User: The target is a DUF1659 domain-containing protein from Peptostreptococcaceae, possibly just one domain of it, and the binder is a nanobody.

Target: MAILSVKNLSSIKLKLNYGVDLNGKAVVKSKTFPNVKADATDDSIFEVANALVKLQEHSLVDVIRVDNTSLSA

Starting nanobody: QVQLVESGGGLVQAGGSLRLSCAASGRGFTLKSMGWFRQAPGKEREFVAVVVVSTGITDYAHSVKGRFTISRDNAKNTVYLQMNSLKPEDTAVYYCAVHVYSRALGETNYWGQGTQVTVSS

A model of the two together, with the target as the first chain:
């Protein structure tokens, strides 16, 4: 019996550097942007992440692609 | 080079609405994102909203979510900020900004001259 695989919409999760707190520890916050086409390339996702961040005053720490795949028998 | 022309600022009563616009013109560039910032007297400039040109994905400062809407007109390289339910604390100079790519300069940002928004109680 073959397992069926359905790719759902993906999300982009950005980790952003908000500076340091009073103890010198980095303040990193996450933002999630849903409804990304499942077939979007990693290059295009990274470009979107940069386009979002380049006008904001927080540097980009990490770009995470979150894929969602439903499996059934 | 990119030229930015802002308009739509003014005086409005609390609870009112204004629509800002900013037209980007010039040659030899690709718009990547467009956005708005604001600066109140004695405060640092703060992010308000951004839209990614290729996808239409938007982001907002927490203080304006639900009240402000950023949008754009693809045919005119124009970005808009619809400001509803205005409060006195929204009083600031609003700046248009764009992130572009050009063959001559690579990735770079351009800023408008600003338009004053004043919200009276």
């Amino acid at each position: 019996m073959a397992i069926l695989s359905v790719k759902n919409l993906s999300s982009i999760k950005l980790k952003l550097n908000y500076g340091v707190d009073l103890n010198g520890k980095a303040v990193v916050k996450s933002k999630t942007f849903p409804n990304v086409k499942a077939d979007a390339t990693d290059d295009s996702i990274f470009e979107v992440a940069n386009a979002l961040v380049k006008l904001q005053e927080h540097s980009l720490v990490d770009v995470i692609r979150v894929d969602n795949t439903s499996l059934s028998a | 080079q990119v030229q930015l022309v802002e308009s739509g600022g003014g005086l409005v009563q609390a609870g009112g609405s204004l629509r800002l616009s900013c037209a980007a013109s010039g040659r030899g560039f690709t718009l990547k994102s467009m956005g708005w910032f604001r600066q109140a007297p004695g405060k640092e400039r703060e992010f308000v909203a951004v839209v990614v040109v290729s996808t239409g994905i938007t982001d907002y400062a927490h203080s304006v979510k639900g009240r402000f809407t950023i949008s754009r007109d693809n045919a005119k390289n124009t970005v808009y900020l619809q400001m509803n339910s205005l409060k006195p604390e929204d009083t600031a100079v609003y700046y248009c900004a764009v992130h572009v790519y050009s063959r001559a300069l690579g990735e770079t940002n351009y800023w408008g001259q600003g338009t004053q928004v004043t919200v009276s109680s």

What is the site like?

Reply: It spans a helix carrying target E47, V48, A51, L52 and K54, the following loop with L55, Q56 and E57, and a strand bearing K31 and F33. Charged and polar groups flank a hydrophobic center. Numbering is sequential along each chain, with no antibody scheme, and substitutions are always in the binder. All structures and outcomes here are computed, not measured.

User: Trial 1 makes D59S and E107D. Binder D59, in CDR2, packs against target K31 and F33, salt-bridges to K31 and hydrogen-bonds to Q56. E107, in CDR3, grazes target K54.

Reply: Predicted binding is far weaker, so the starting design remains the incumbent, the best so far. No reliable pose emerges. Serine cannot form a salt bridge, a plausible cost, though E107D may contribute.

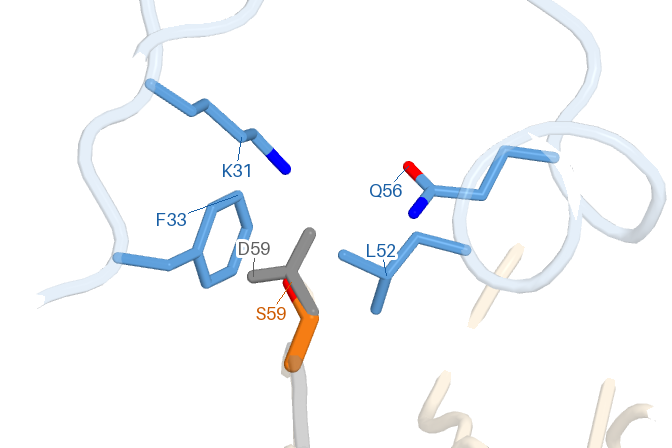
D59S overlaid on the starting pose near target K31, F33 and Q56, with the old side chain gray, the new one orange and target residues blue. Here and below, any dashes link polar atoms that lie close in one sampled model; the discussion ignores those that don't recur across predictions.

User: Trial 2 pairs D59N with N109S. Binder N109, in CDR3, hydrogen-bonds to the backbone of target K54 and rests on L55.

Reply: The pair ranks lower, with an uncertain pose. Asparagine keeps aspartate's shape without its charge, suggesting that attraction to target K31 matters, but the shorter serine could also miss its backbone partner.

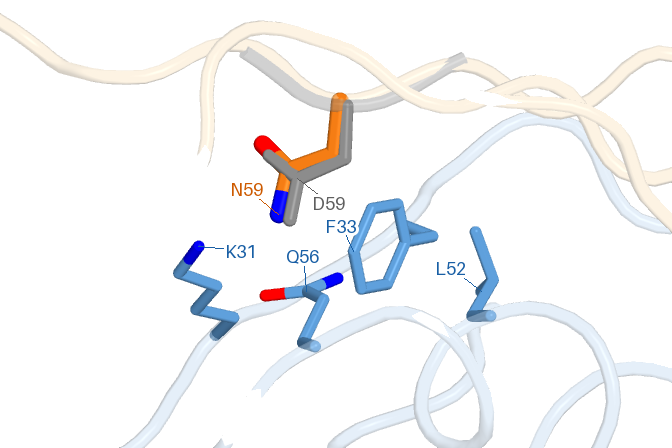
D59N overlaid on the starting pose beside target K31, F33 and Q56.

User: Trial 3 combines T55M, I57V and H99F. In CDR2, T55 brushes target V48, and I57 packs against F33 and L52. In CDR3, H99 lies against target K54 and L55.

Reply: The combination is predicted to stabilize the complex greatly and becomes the incumbent. Binder M55 packs on target S44 and V48, V57 adds V48 to the old contacts, and F99 adds A51. Methionine's reach and phenylalanine's nonpolar ring probably cover the helix better, although no substitution can be credited alone.

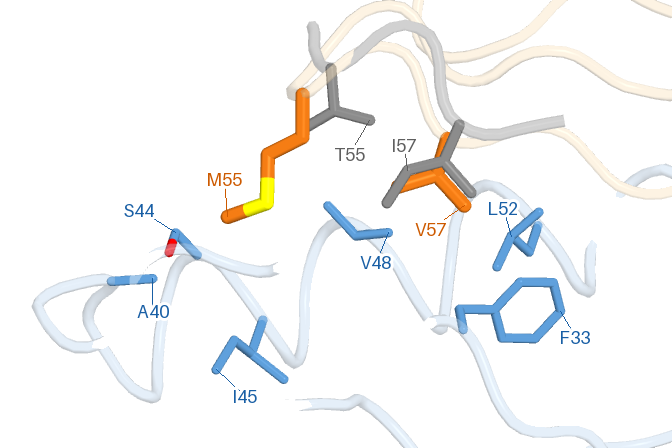
I57V and T55M with target F33, S44, V48 and L52.

User: Trial 4 tries S33E, G35A and T58V. Binder S33, in CDR1, sits against target A51 and hydrogen-bonds to its backbone. G35 skims target L55, and T58 skims F33.

Reply: This is expected to hurt badly, and the pose is unresolved. Glutamate may be too large and too charged for the spot against the helix, while alanine adds a methyl where room may be scarce.

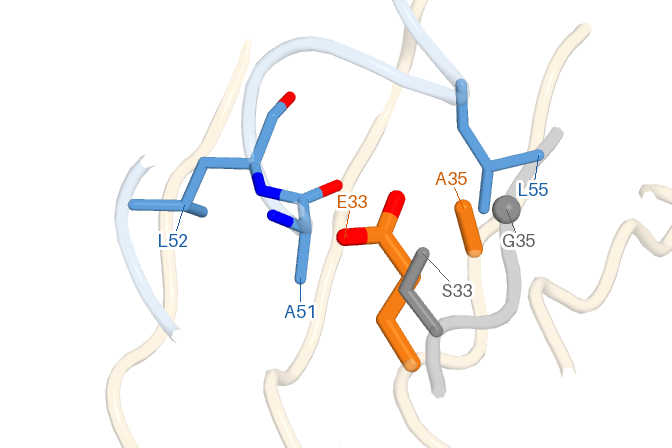
S33E and G35A near target A51, L52 and L55.

User: What about trial 5, with M34W, S54Y and D59Y? Binder M34 and S54 lightly touch target L55 and V48, respectively, and D59 pairs with K31.

Reply: It ranks far lower, with no dependable pose. Tyrosine gives up the charge at 59. Position 34 normally points into a nanobody's core, so tryptophan could also distort CDR1.

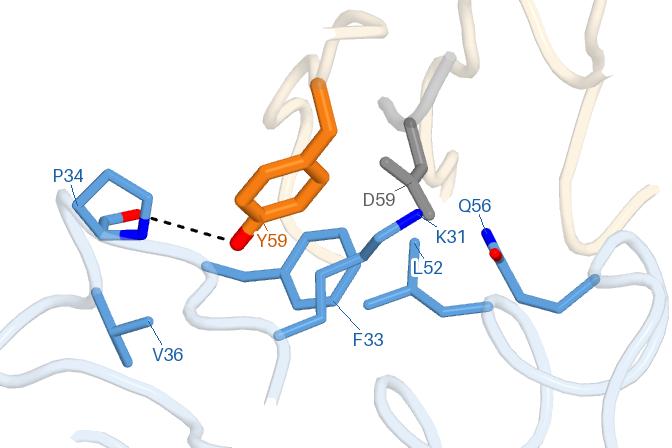
D59Y among target K31, F33, L52 and Q56.

User: Trial 6 makes M55S and E107G. Binder M55 packs on target S44 and V48, and in the incumbent E107 hydrogen-bonds to target N50 and salt-bridges to K54.

Reply: The changes are predicted to be strongly deleterious. Binder S55 only grazes target V48, and G107 holds no lasting contact. Nonpolar packing and polar links vanish together, so either loss could be responsible.

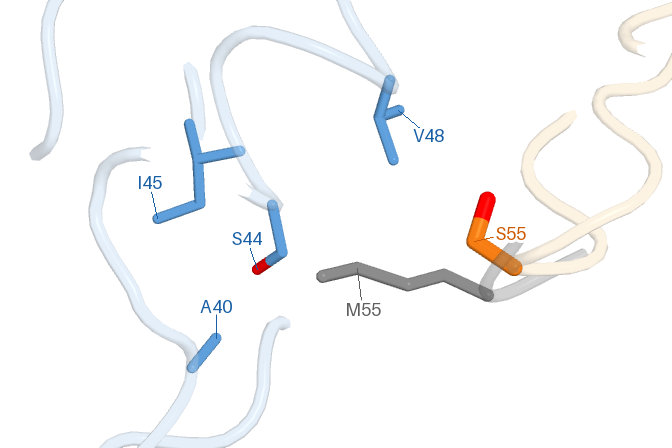
M55S beside target S44, I45 and V48.

User: Trial 7 brings M34L and V98Y. Both original residues make only glancing contact with target L55.

Reply: Predicted binding is much weaker, and the binder has no clear placement. Such faint contacts do not explain that. The new side chains may disturb the packing beneath the binder's loops.

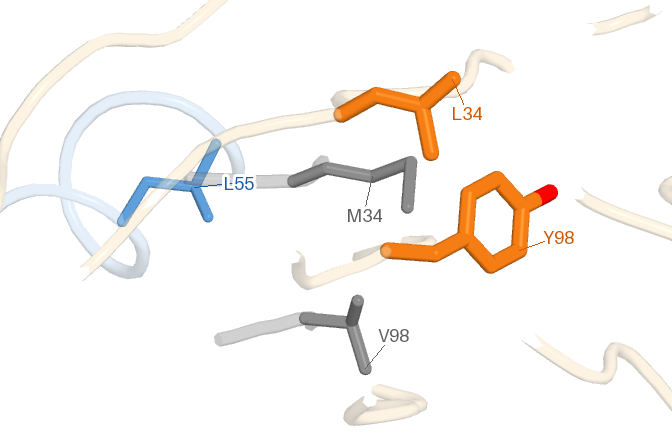
M34L and V98Y near target L55.

User: Trial 8 is V52I, F99D and N109E. Binder V52, in CDR2, nestles against target V48, A51 and L52. F99 covers target A51, K54 and L55, and N109 bonds to the K54 backbone.

Reply: These are predicted to destabilize the complex severely, leaving no trustworthy pose. Although target K54 is positive, aspartate at 99 would also face nonpolar A51 and L55, probably a poor setting for a charge. Isoleucine may add crowding.

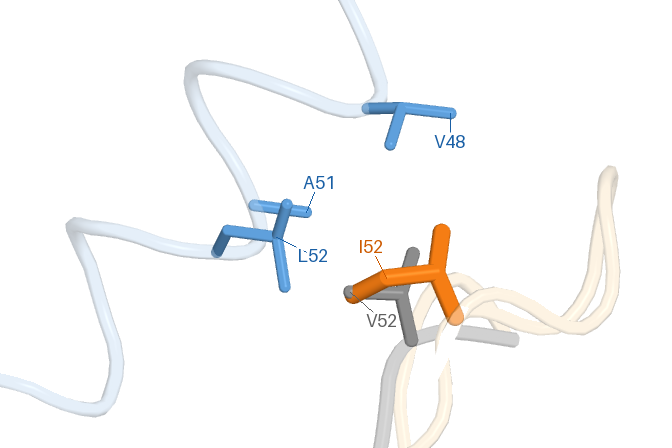
V52I against target V48, A51 and L52.

User: Trial 9 makes V52L and F99M, at those same sites around target A51.

Reply: The variant ranks far lower and has no settled pose. Both replacements are hydrophobic, so shape may matter too: leucine branches farther out than valine, and methionine lacks phenylalanine's flat, rigid face.

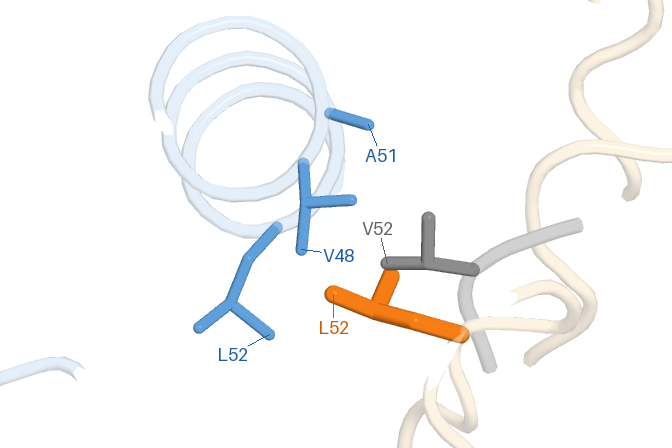
V52L with target V48, A51 and L52.

User: Trial 10 has D59E, F99V and N109L. The old residues supply the salt bridge to target K31, packing around L55 and the hydrogen bond to the K54 backbone.

Reply: The set is expected to hurt considerably, and its pose is uncertain. Glutamate retains the charge but may overshoot, valine offers less surface than phenylalanine, and leucine's side chain cannot hydrogen-bond. These effects cannot be separated.

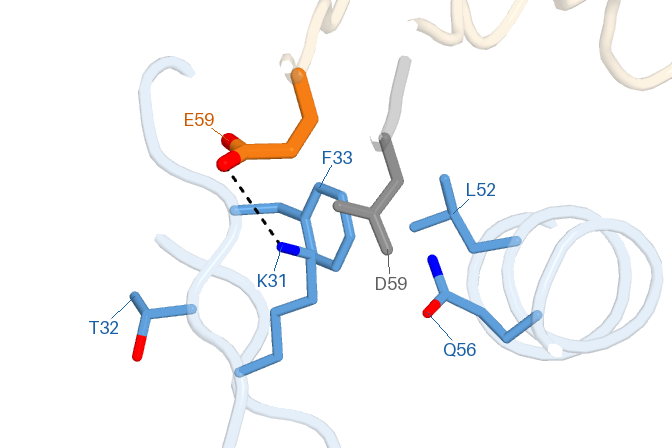
D59E near target K31, F33 and Q56.

User: Trial 11 tests V52G, T58I and N109D. Binder V52 packs on the target helix, T58 brushes F33, and N109 bonds to the K54 backbone.

Reply: Predicted binding is far weaker, without a credible pose. Glycine would leave a gap over target V48, A51 and L52. Aspartate also lacks the amide that lets asparagine donate a hydrogen bond.

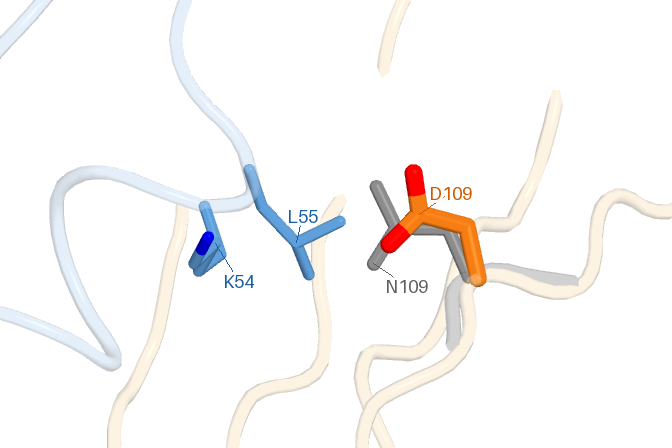
N109D overlaid on the incumbent's pose beside target K54 and L55.

User: In trial 12 the substitutions are V50F and V98L. Binder V50, in CDR2, packs against target L55, which V98 only skims.

Reply: Together they are predicted to be highly deleterious, and no firm pose results. Both add bulk around target L55, which binder F37 and F99 already help enclose, so overcrowding is plausible.

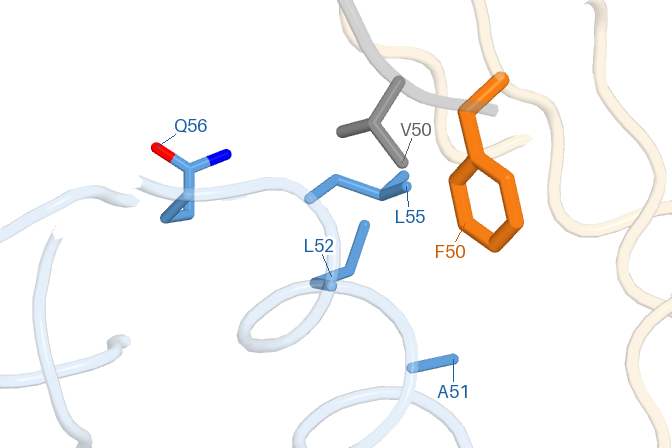
V50F near target A51, L52, L55 and Q56.

User: Trial 13 uses S33H, V52K and N109A. Binder S33 and V52 both meet target A51, while N109 bonds to the K54 backbone.

Reply: It ranks much lower, with the binder's position in doubt. Lysine would bring a charge onto the hydrophobic center, and histidine may not fit where serine tucks against the helix.

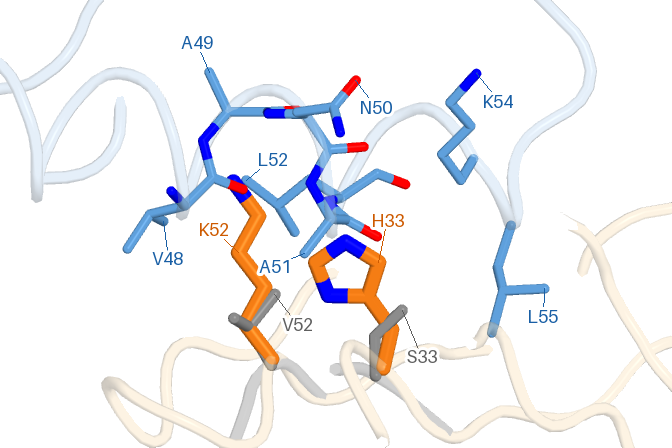
V52K and S33H overlaid on the incumbent's pose by target V48, A51 and L52.

User: Trial 14 joins F99T with E107G. Binder F99 covers target A51, K54 and L55, and E107 links to N50 and K54.

Reply: This is predicted to destabilize the complex substantially. Binder T99 packs only against target K54, which G107 merely brushes, though N109 gains packing on L55. Threonine seems too small to replace the ring, but losing the glutamate may matter as well.

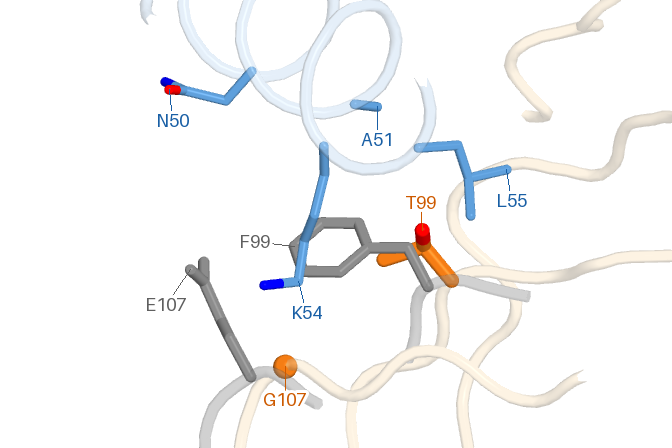
F99T and E107G with target N50, A51, K54 and L55.

User: Trial 15 makes G35M, V50F and D59Q. Binder G35 grazes target L55, V50 packs on it, and D59 engages K31 and Q56.

Reply: The trio is expected to hurt greatly and yields no reliable pose. Larger side chains probably compete for the space target L55 occupies, while neutral glutamine forfeits the salt bridge.

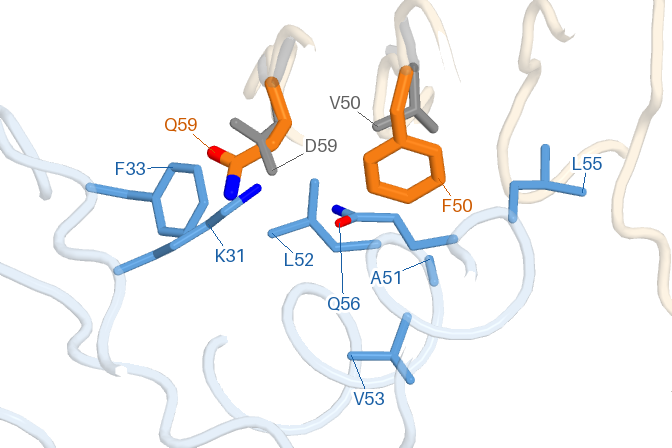
D59Q and V50F overlaid on the incumbent's pose near target K31, F33, L55 and Q56.

User: Trial 16 pairs S54L with N109T. Binder S54, in CDR2, just touches target V48, and N109 bonds to the K54 backbone.

Reply: The pair is predicted to be beneficial and becomes the incumbent. Binder L54 packs against target S44, E47 and V48, while T109 only skims K54 and L55. Framework F47 gains packing on target L55. Binder V57 loses its packing on target L52, and the salt bridges from binder K32 to target E47 and binder E107 to target K54 disappear. Leucine's coverage of the helix may outweigh those losses, though its effect is not isolated.

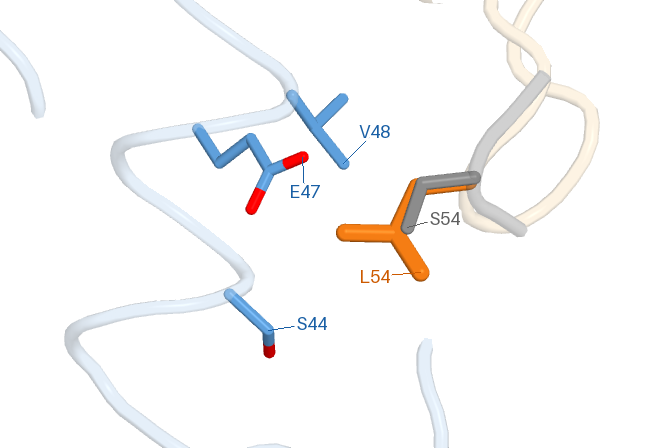
S54L beside target S44, E47 and V48.

User: Trial 17 tries S33N, L54V and D59N. Binder S33 bonds to the backbone of target A51, L54 lies along the helix, and D59 touches K31, F33, Q56 and now L52.

Reply: Predicted binding is much weaker, with no convincing pose. Valine shortens the reach at 54, asparagine may crowd position 33, and the charge facing target K31 is gone.

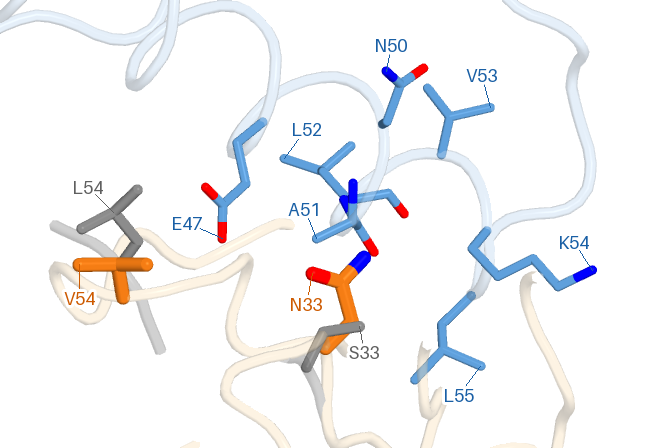
L54V and S33N overlaid on the incumbent's pose near target E47 and A51.

User: Trial 18 combines S33T, G35S and L54F. Binder S33 bonds to target A51, G35 brushes L55, and L54 contacts S44, E47 and V48.

Reply: It ranks far lower. Binder T33 loses the hydrogen bond and only grazes target A51, S35 has no consistent contact, and F54 keeps just V48. Binder M55 also loses its packing on target S44 and I45. The added bulk may push the loops off the helix.

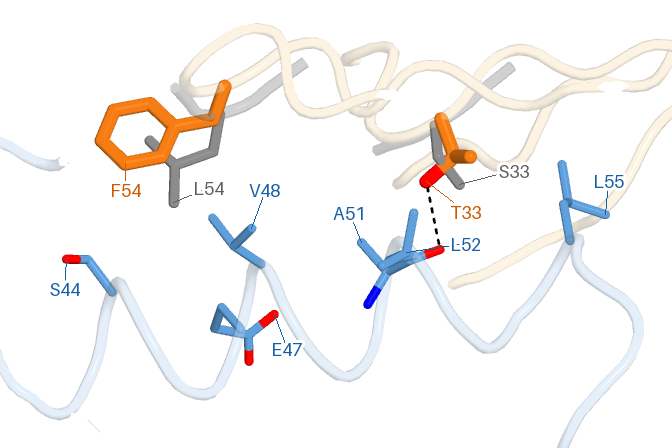
L54F and S33T with target S44, E47, V48 and A51.

User: Which design is best overall?

Reply: The one from trial 16, carrying S54L, T55M, I57V, H99F and N109T. It ranks far higher than the start, and its predicted interface is moderately confident.

Final nanobody: QVQLVESGGGLVQAGGSLRLSCAASGRGFTLKSMGWFRQAPGKEREFVAVVVVLMGVTDYAHSVKGRFTISRDNAKNTVYLQMNSLKPEDTAVYYCAVFVYSRALGETTYWGQGTQVTVSS

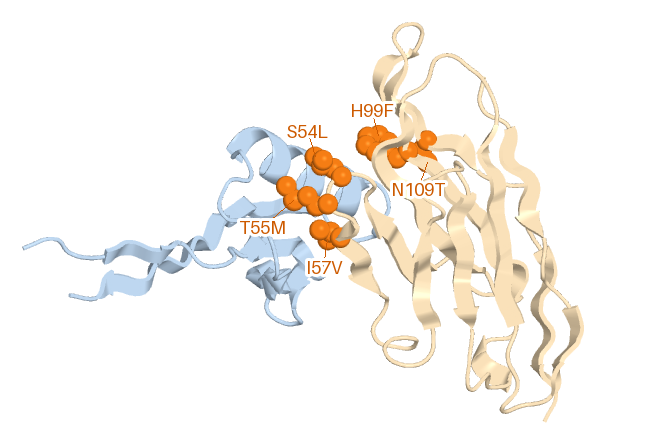
The final complex, with the target pale blue, the binder pale orange and substituted side chains as orange spheres.

User: So what does this target want from a binder?

Reply: The predictions favor closely fitted hydrophobic coverage, though every trial changes several residues, so single-position preferences are inferences. Binder V52, L54, M55 and V57 surround target V48, with valine at 52 and 57 and longer aliphatic chains at 54 and 55. An aromatic ring at binder 99 spans target A51, K54 and L55, while binder F37, F47 and V50 also enclose L55.

The favored polar anchors are a small serine at binder 33, bonded to the backbone of target A51, and aspartate at 59, facing target K31 and Q56. The salt bridges to target E47 and K54 appear more negotiable, as does the hydrogen bond from binder 109.

The predictions argue against charges at binder 52 or 99, extra bulk at 33, 35, 50 or 98, aromatic rings at 54, shrinking 55 or 99, and replacing V52 or D59, even with similar residues.